# Mutating a minibinder against a Nocardia tautomerase family protein

The target is a tautomerase family protein from an unclassified Nocardia.

Target sequence: MPMLDVYIPEGTFTAEREAALMNQITEILIRHEGFDPADPVTRSVSWVFLHRPAAVYVGGAPADMPRYKVVPSVPEGQLDTAKRAGVIAEVTAAILDAEGGAWPRDPGRIWVFPTEIPEGHWGGFGEVRPLSRILGRLTGDDARATRLAAERIAASRVERTTLPHSAR

Starting binder: SLKNSTPAERREFWKLAQAFKHKGDQKAYRRLQQFLRAGKISRALLRRVERDAARIQRAQARARRRR

All structures and effects on binding here come from computation, so they are informed guesses rather than measurements.

## Round 1

Could p.Ser1Tyr/p.Arg10Val/p.Arg11Gly boost the binder's affinity for the target?

Prediction: No, it likely reduces binding. Tyr1 keeps a hydrogen bond to target Glu18 but loses the one to Glu10. In helix 1, Val10 and Gly11 cannot replace the arginines' hydrogen bonds to the target backbone at Glu99, Gly101 and Ala102, which may explain the decline. The starting binder remains the parent, the best design so far.

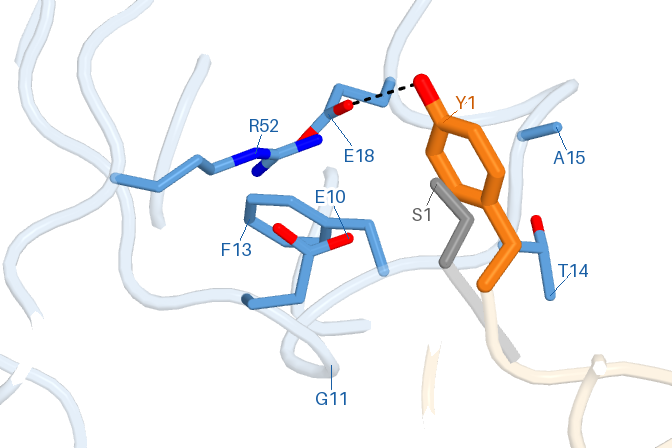
p.Ser1Tyr near target Glu10, Thr14, Ala15 and Glu18, with the old side chain gray, the new one orange and target residues blue. Dashes in these pictures mark polar contacts in a single prediction; only those that persist from model to model count as bonds in the text.

## Round 2

In what direction, if any, would p.Phe13Tyr/p.Ala17Gln/p.Arg48Asn move binding?

Prediction: Upward. Tyr13 still rests on target Gly11 and adds a hydrogen bond to the Glu10 backbone. In helix 3, Asn48 hydrogen-bonds to Glu10, which Arg48 only lay against. Position 17 makes no lasting contact before or after. The new polar contacts plausibly help, though no mutation is tested alone. All three are carried forward.

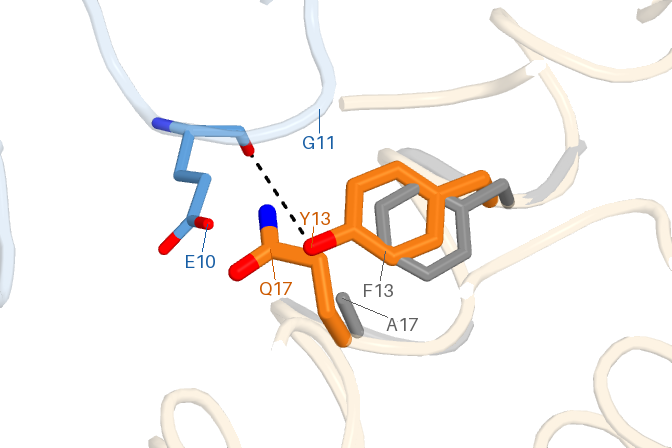
p.Phe13Tyr/p.Ala17Gln with target Glu10 and Gly11.

## Round 3

Does p.Lys21Arg/p.Asp52Ser affect how the binder binds the target?

Prediction: It seems to: binding weakens sharply. Arg21 keeps the lysine's hydrogen bond to the backbone of target Ala54, and Ser52 bonds there too, where Asp52 only packed. These contacts do not explain the drop. Farther away, binder Arg10 loses its bonds to target Thr12 and Glu99, so the fit may have shifted. The parent stays.

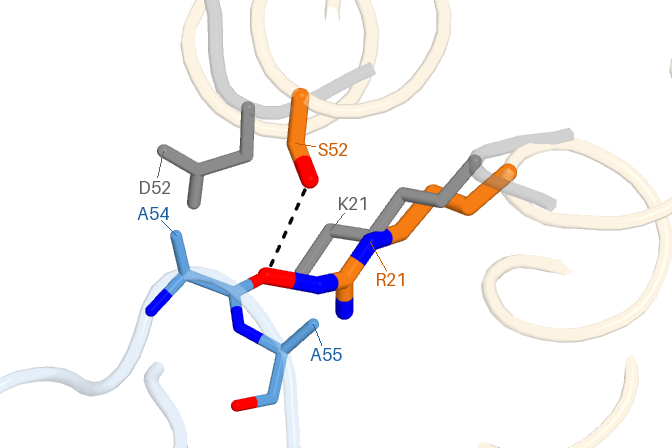
p.Lys21Arg/p.Asp52Ser with target Ala54 and Ala55.

## Round 4

Weaker or stronger: the binder with p.Arg11Gln/p.Tyr13Arg?

Prediction: Much weaker. Gln11 keeps the hydrogen bond to target Ala102 but no longer packs against that residue. Arg13 bonds to the backbone of target Gly11, giving up the tyrosine's packing there and its bond to Glu10. A flexible, charged chain probably covers the exposed glycine less well than a flat ring. Neither mutation is kept.

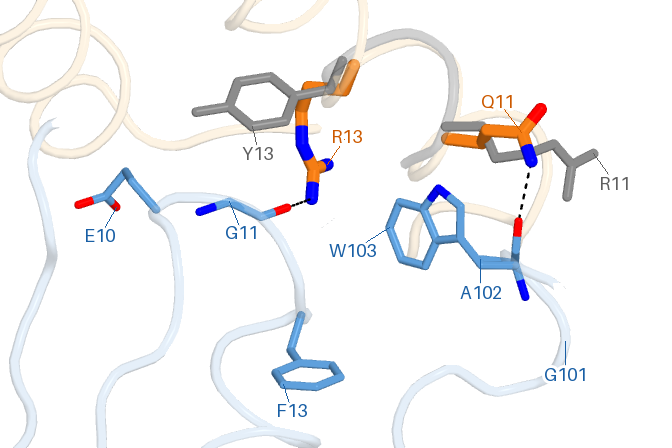
p.Arg11Gln/p.Tyr13Arg with target Glu10, Gly11, Ala102 and Trp103.

## Round 5

Is p.Arg10Glu/p.Gln18Glu a help, a hindrance, or neither for binding?

Prediction: A hindrance. Glu10 on the binder gains a salt bridge with target Arg17, but the arginine's backbone bonds to Thr12 and Glu99 disappear. Binder position 18 also loses its bond to target Ala63. Charged glutamates cannot donate hydrogen bonds to backbone carbonyls, and the salt bridge apparently does not compensate. The parent stays.

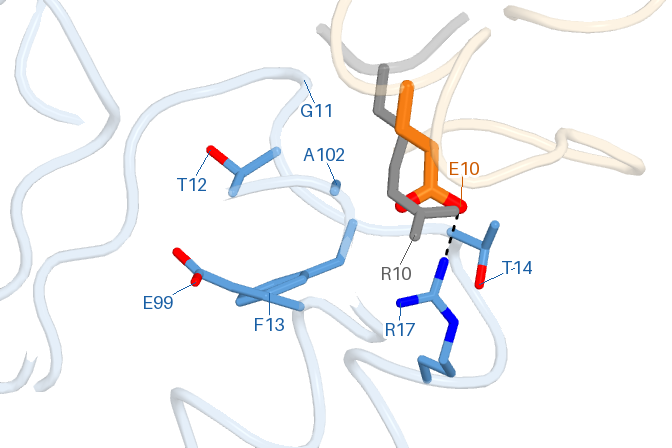
p.Arg10Glu with target Thr12, Phe13, Arg17 and Glu99.

## Round 6

Is binding lost with p.Leu2Ile/p.Ile56Leu?

Prediction: No, it is roughly preserved. In the binder's opening loop, Ile2 packs against target Gly11, Phe13 and Thr14, replacing Leu2's backbone bonds to Phe13 and Ala15. Leu56 touches target Ala55 just as Ile56 does. Both swaps conserve size and hydrophobicity, which may be why they are tolerated. With no clear gain, the parent stays.

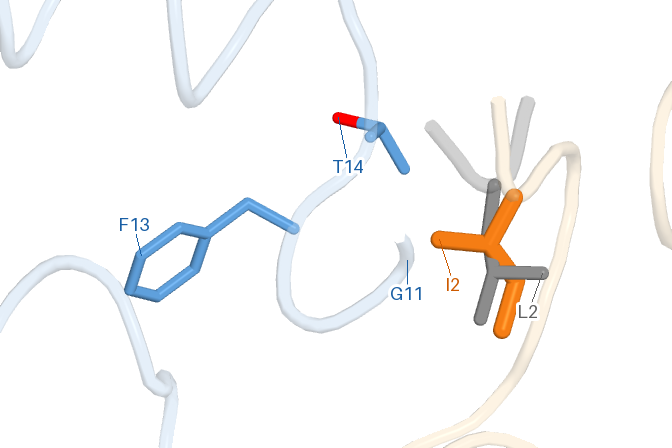
p.Leu2Ile with target Gly11, Phe13 and Thr14.

## Round 7

Could p.Lys21Phe/p.His22Met strengthen binding?

Prediction: No, it likely reduces binding greatly. In the parent, Lys21 hydrogen-bonds to target Ala54, and His22 lies against Tyr57 and Pro62. Phenylalanine has no side-chain donor and methionine no ring, so both contacts may suffer. The variant cannot be placed reliably on the target, leaving the cause uncertain. It is dropped.

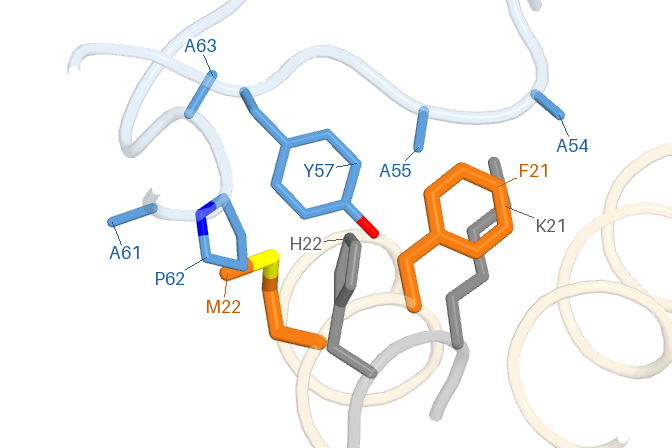
p.Lys21Phe/p.His22Met overlaid on the parent's pose, with target Ala54, Tyr57 and Pro62.

## Round 8

Which way, if any, would p.Asn48Asp/p.Asp52Asn move binding?

Prediction: Downward. Asp48 loses the asparagine's hydrogen bond and packing with target Glu10, while Asn52 keeps the contact with target Ala54. Exchanging a donor amide for a negative charge near a glutamate is the likelier cause, although the two mutations are not separated. The parent stays.

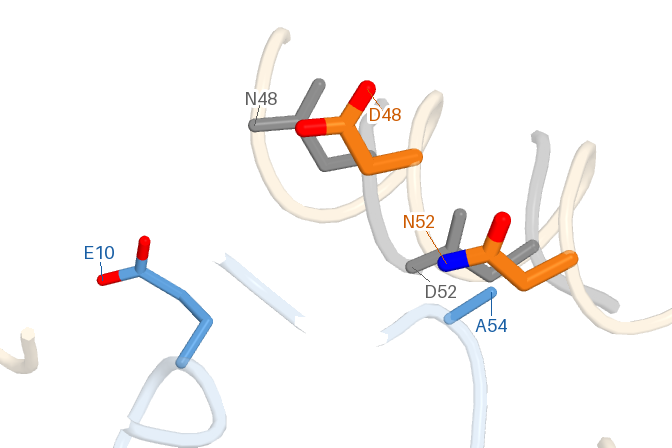
p.Asn48Asp/p.Asp52Asn with target Glu10 and Ala54.

## Round 9

Does p.Ser5Pro/p.Pro7Asp make a difference to binding?

Prediction: It seems to: binding improves. Pro5 settles against target Thr14, which the serine only grazed. Early in helix 1, Asp7 keeps the contact with target Ala102 and adds packing and a backbone hydrogen bond at Gly101. Proline may also stiffen the binder's loop. Tyr13 loses its bond to target Glu10, suggesting that bond is dispensable. Both mutations join the parent.

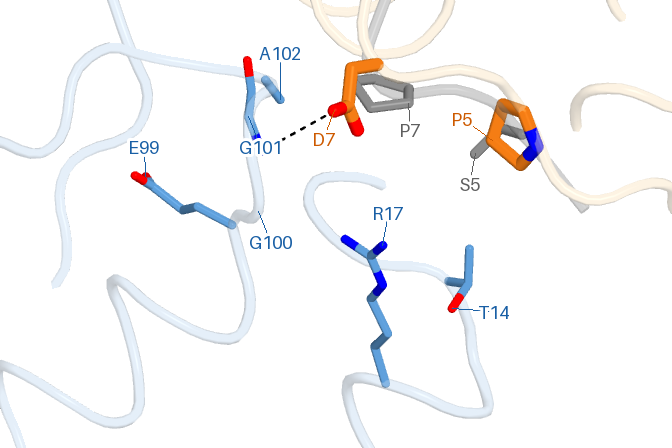
p.Ser5Pro/p.Pro7Asp with target Thr14, Gly101 and Ala102.

## Round 10

Stronger or weaker: the binder with p.Arg10Met/p.His22Tyr?

Prediction: Far weaker. Met10 touches target Phe13 but gives up the arginine's bonds to Thr12 and Glu99 and its packing on Ala102 and Trp103. Tyr22 keeps the histidine's contacts, adding target Ala55 and a backbone bond to Val56. The losses at position 10 may outweigh these additions, or the larger ring may carry its own cost. The parent stays.

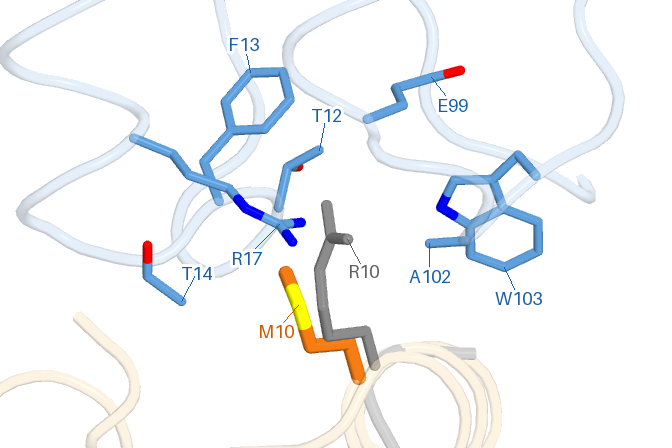
p.Arg10Met with target Thr12, Phe13, Glu99 and Trp103.

## Round 11

What is the verdict on p.Arg10Tyr/p.Lys21Tyr/p.His22Tyr: help, hindrance, or neither?

Prediction: A major hindrance. No dependable binding arrangement emerges, so the new contacts are unknown. In the parent, Arg10 and Lys21 reach the target backbone at Thr12, Glu99 and Ala54, while His22 meets Tyr57 and Pro62. Three bulky, stiff tyrosines may be unable to reproduce that fit. None is kept.

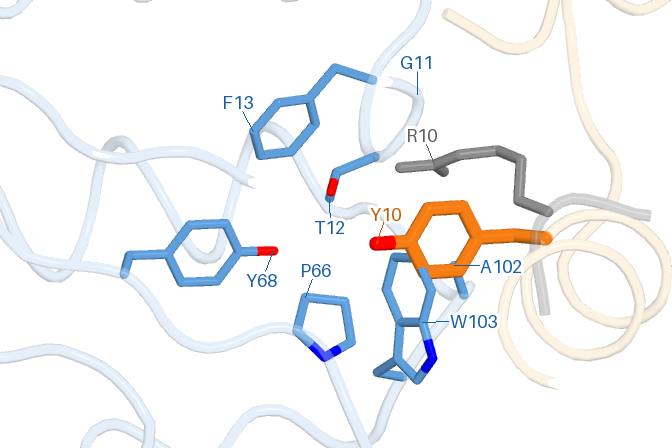
p.Arg10Tyr overlaid on the parent's pose, with target Thr12, Phe13, Ala102 and Trp103.

## Round 12

Does the binder lose affinity with p.Arg10Glu/p.Leu45Phe?

Prediction: Yes, it declines steeply. The complex is too uncertain to read contacts from. Glutamate again removes the donor that bonds to target Thr12 and Glu99. In helix 3, Leu45 fits against target Glu10 and Gly11, where a phenylalanine might crowd the loop. The parent stays.

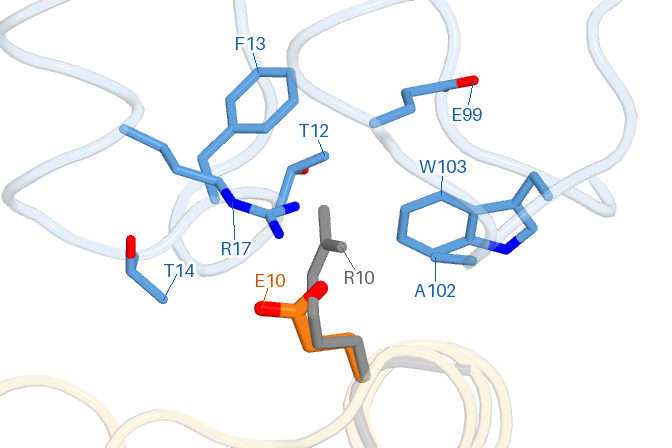
p.Arg10Glu overlaid on the parent's pose, with target Thr12, Arg17 and Glu99.

## Round 13

Could p.Gln18Val/p.Asn48His/p.Asp52Tyr tighten binding?

Prediction: No, it likely loosens binding considerably. The short, nonpolar Val18 cannot make the glutamine's bond to target Ala63. His48 still touches target Glu10 but without a hydrogen bond, and Tyr52 gains nothing beyond the existing contact with Ala54. Binder Trp14 also slips off target Trp103. These losses probably add up, and the variant is dropped.

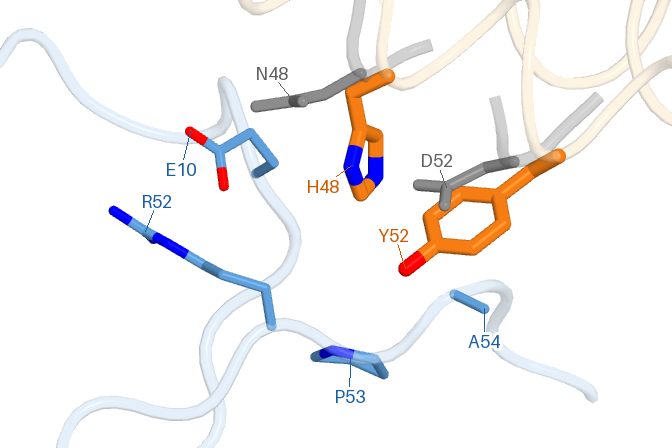
p.Asn48His/p.Asp52Tyr with target Glu10 and Ala54.

## Round 14

In what direction, if any, does p.Arg10Trp/p.His22Phe shift binding?

Prediction: Steeply downward. Trp10 spreads across target Gly11 through Thr14, but the arginine's backbone bonds and its contacts with Ala102 and Trp103 are gone. Phe22 adds target Ala55 to the histidine's partners, Tyr57 and Pro62. Broader aromatic contact seems a poor substitute for well-placed polar groups here. The parent stays.

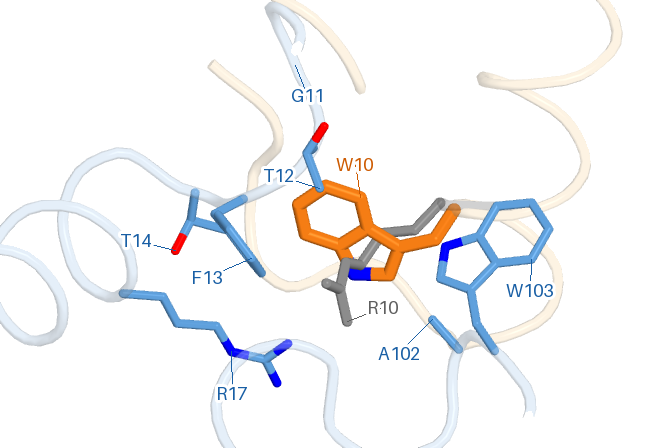
p.Arg10Trp with target Gly11, Thr12, Phe13 and Thr14.

## Round 15

Is binding affected by p.Arg11Leu/p.Gln18Ser/p.His22Tyr?

Prediction: It seems so: binding weakens. Leu11 only brushes target Ala102 and Trp103, losing the arginine's bonds to Gly101 and Ala102. Ser18 hardly reaches target Ala63. Tyr22 again adds target Ala55 and Val56, but this apparently cannot offset two shorter side chains losing their hydrogen bonds. The parent stays.

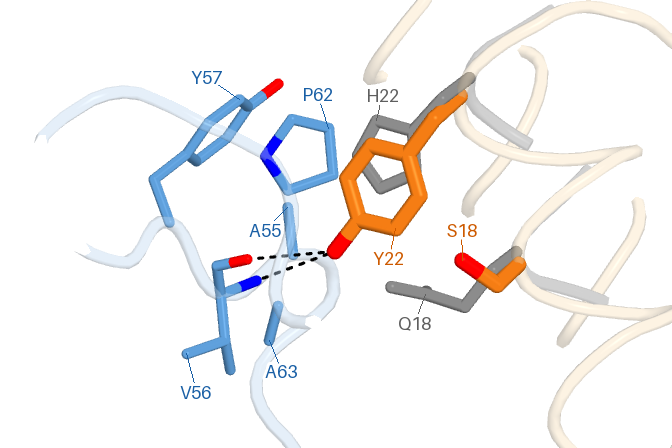
p.Gln18Ser/p.His22Tyr with target Ala55, Val56, Tyr57, Pro62 and Ala63.

## Round 16

Weaker or stronger: the binder carrying p.Arg11Leu/p.Gln18Ala/p.Arg55Trp?

Prediction: Weaker, by a wide margin. Leu11 and Ala18 remove the side chains that bond to target Gly101, Ala102 and Ala63. Trp55 puts a large ring in helix 3, where the arginine only skims target Ala54. With no trustworthy model of this complex, the blame cannot be divided. None is carried forward.

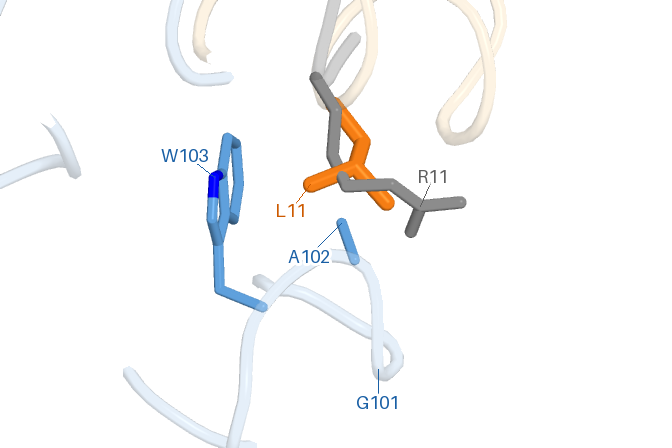
p.Arg11Leu with target Gly101, Ala102 and Trp103.

## Round 17

Does p.Arg10Val/p.Arg11Lys/p.Asp52Asn help binding, hinder it, or neither?

Prediction: It hinders. Val10 and Lys11 both still pack against target Ala102 and Trp103, but neither makes the arginines' backbone bonds. Asn52 stays on target Ala54, while binder Asn48 loses its bond to Glu10. Lysine preserves the charge at position 11, so arginine's reach and multiple donors may matter more than charge alone. The parent stays.

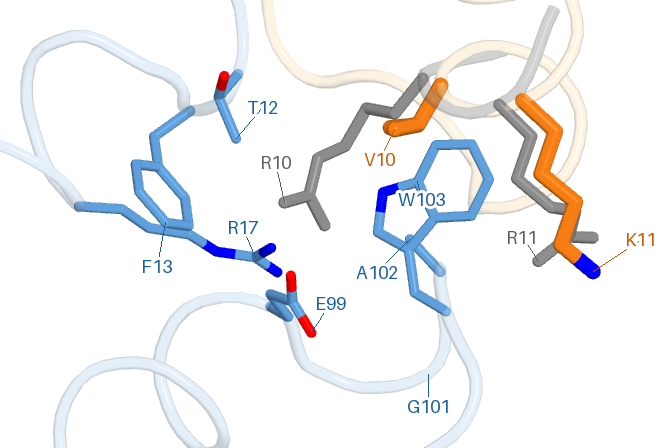
p.Arg10Val/p.Arg11Lys with target Thr12, Glu99, Gly101, Ala102 and Trp103.

## Round 18

Is binding lost with p.Asp7Glu/p.Trp14Val/p.Lys21Tyr?

Prediction: Yes, it falls sharply, and the binder's placement becomes unreliable. In the parent, Trp14 packs among target Pro9, Asp64, Met65, Pro66 and Trp103 and bonds to the Asp64 backbone. Valine is probably too small to fill that space. The other mutations may also disturb the bonds to target Gly101 and Ala54. The parent stays.

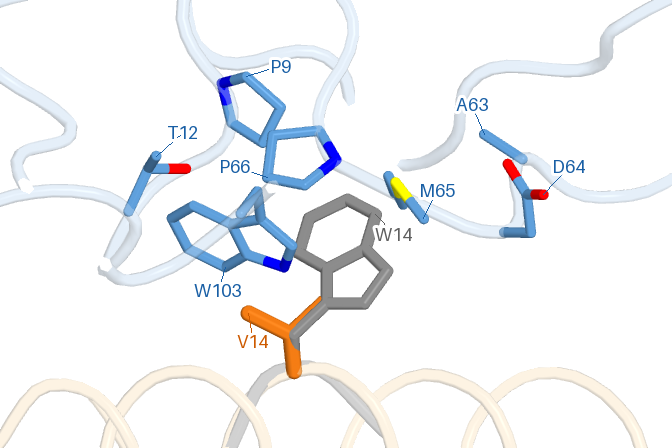
p.Trp14Val overlaid on the parent's pose, with target Pro9, Asp64, Met65, Pro66 and Trp103.

## What the predictions favor

The best design comes from round 9 and carries p.Ser5Pro/p.Pro7Asp/p.Phe13Tyr/p.Ala17Gln/p.Arg48Asn. It is predicted to bind far better than the starting binder, with a confidently modelled interface.

Final binder: SLKNPTDAERREYWKLQQAFKHKGDQKAYRRLQQFLRAGKISRALLRNVERDAARIQRAQARARRRR

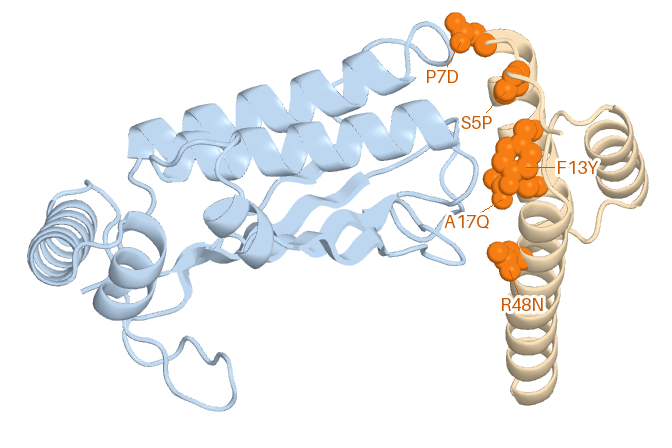
The final complex, with the target pale blue, the binder pale orange and side chains that differ from the start as orange spheres.

This target offers mostly loops with exposed backbone, and the predictions favor side chains that hydrogen-bond to it around one large aromatic anchor. Because mutations always come in groups, each position's preference is an inference.

Binder helix 1 carries most of the interface. The predictions favor arginines at 10 and 11 for the target backbone at Thr12, Glu99, Gly101 and Ala102, and tryptophan at 14 between target Pro9, Asp64 through Pro66, and Trp103. Farther along, they favor the long donors Gln18 and Lys21 for target Ala63 and Ala54, and the compact ring of His22 against Tyr57 and Pro62.

At the edges, binder Pro5 and Asp7 suit target Thr14 and Gly101. Around target Glu10 and Gly11, the favored binder residues are a ring at 13, leucine at 45 and a neutral amide at 48, while Asp52 rests on target Ala54. Binder positions 2 and 56 appear to tolerate similar aliphatic residues.

The predictions argue against replacing either arginine, shortening position 18, shrinking Trp14, putting an acid at 10, 18 or 48, or placing larger rings at 10, 21 or 22. An added salt bridge or broader packing does not appear to repay the loss of hydrogen bonds to the target's backbone.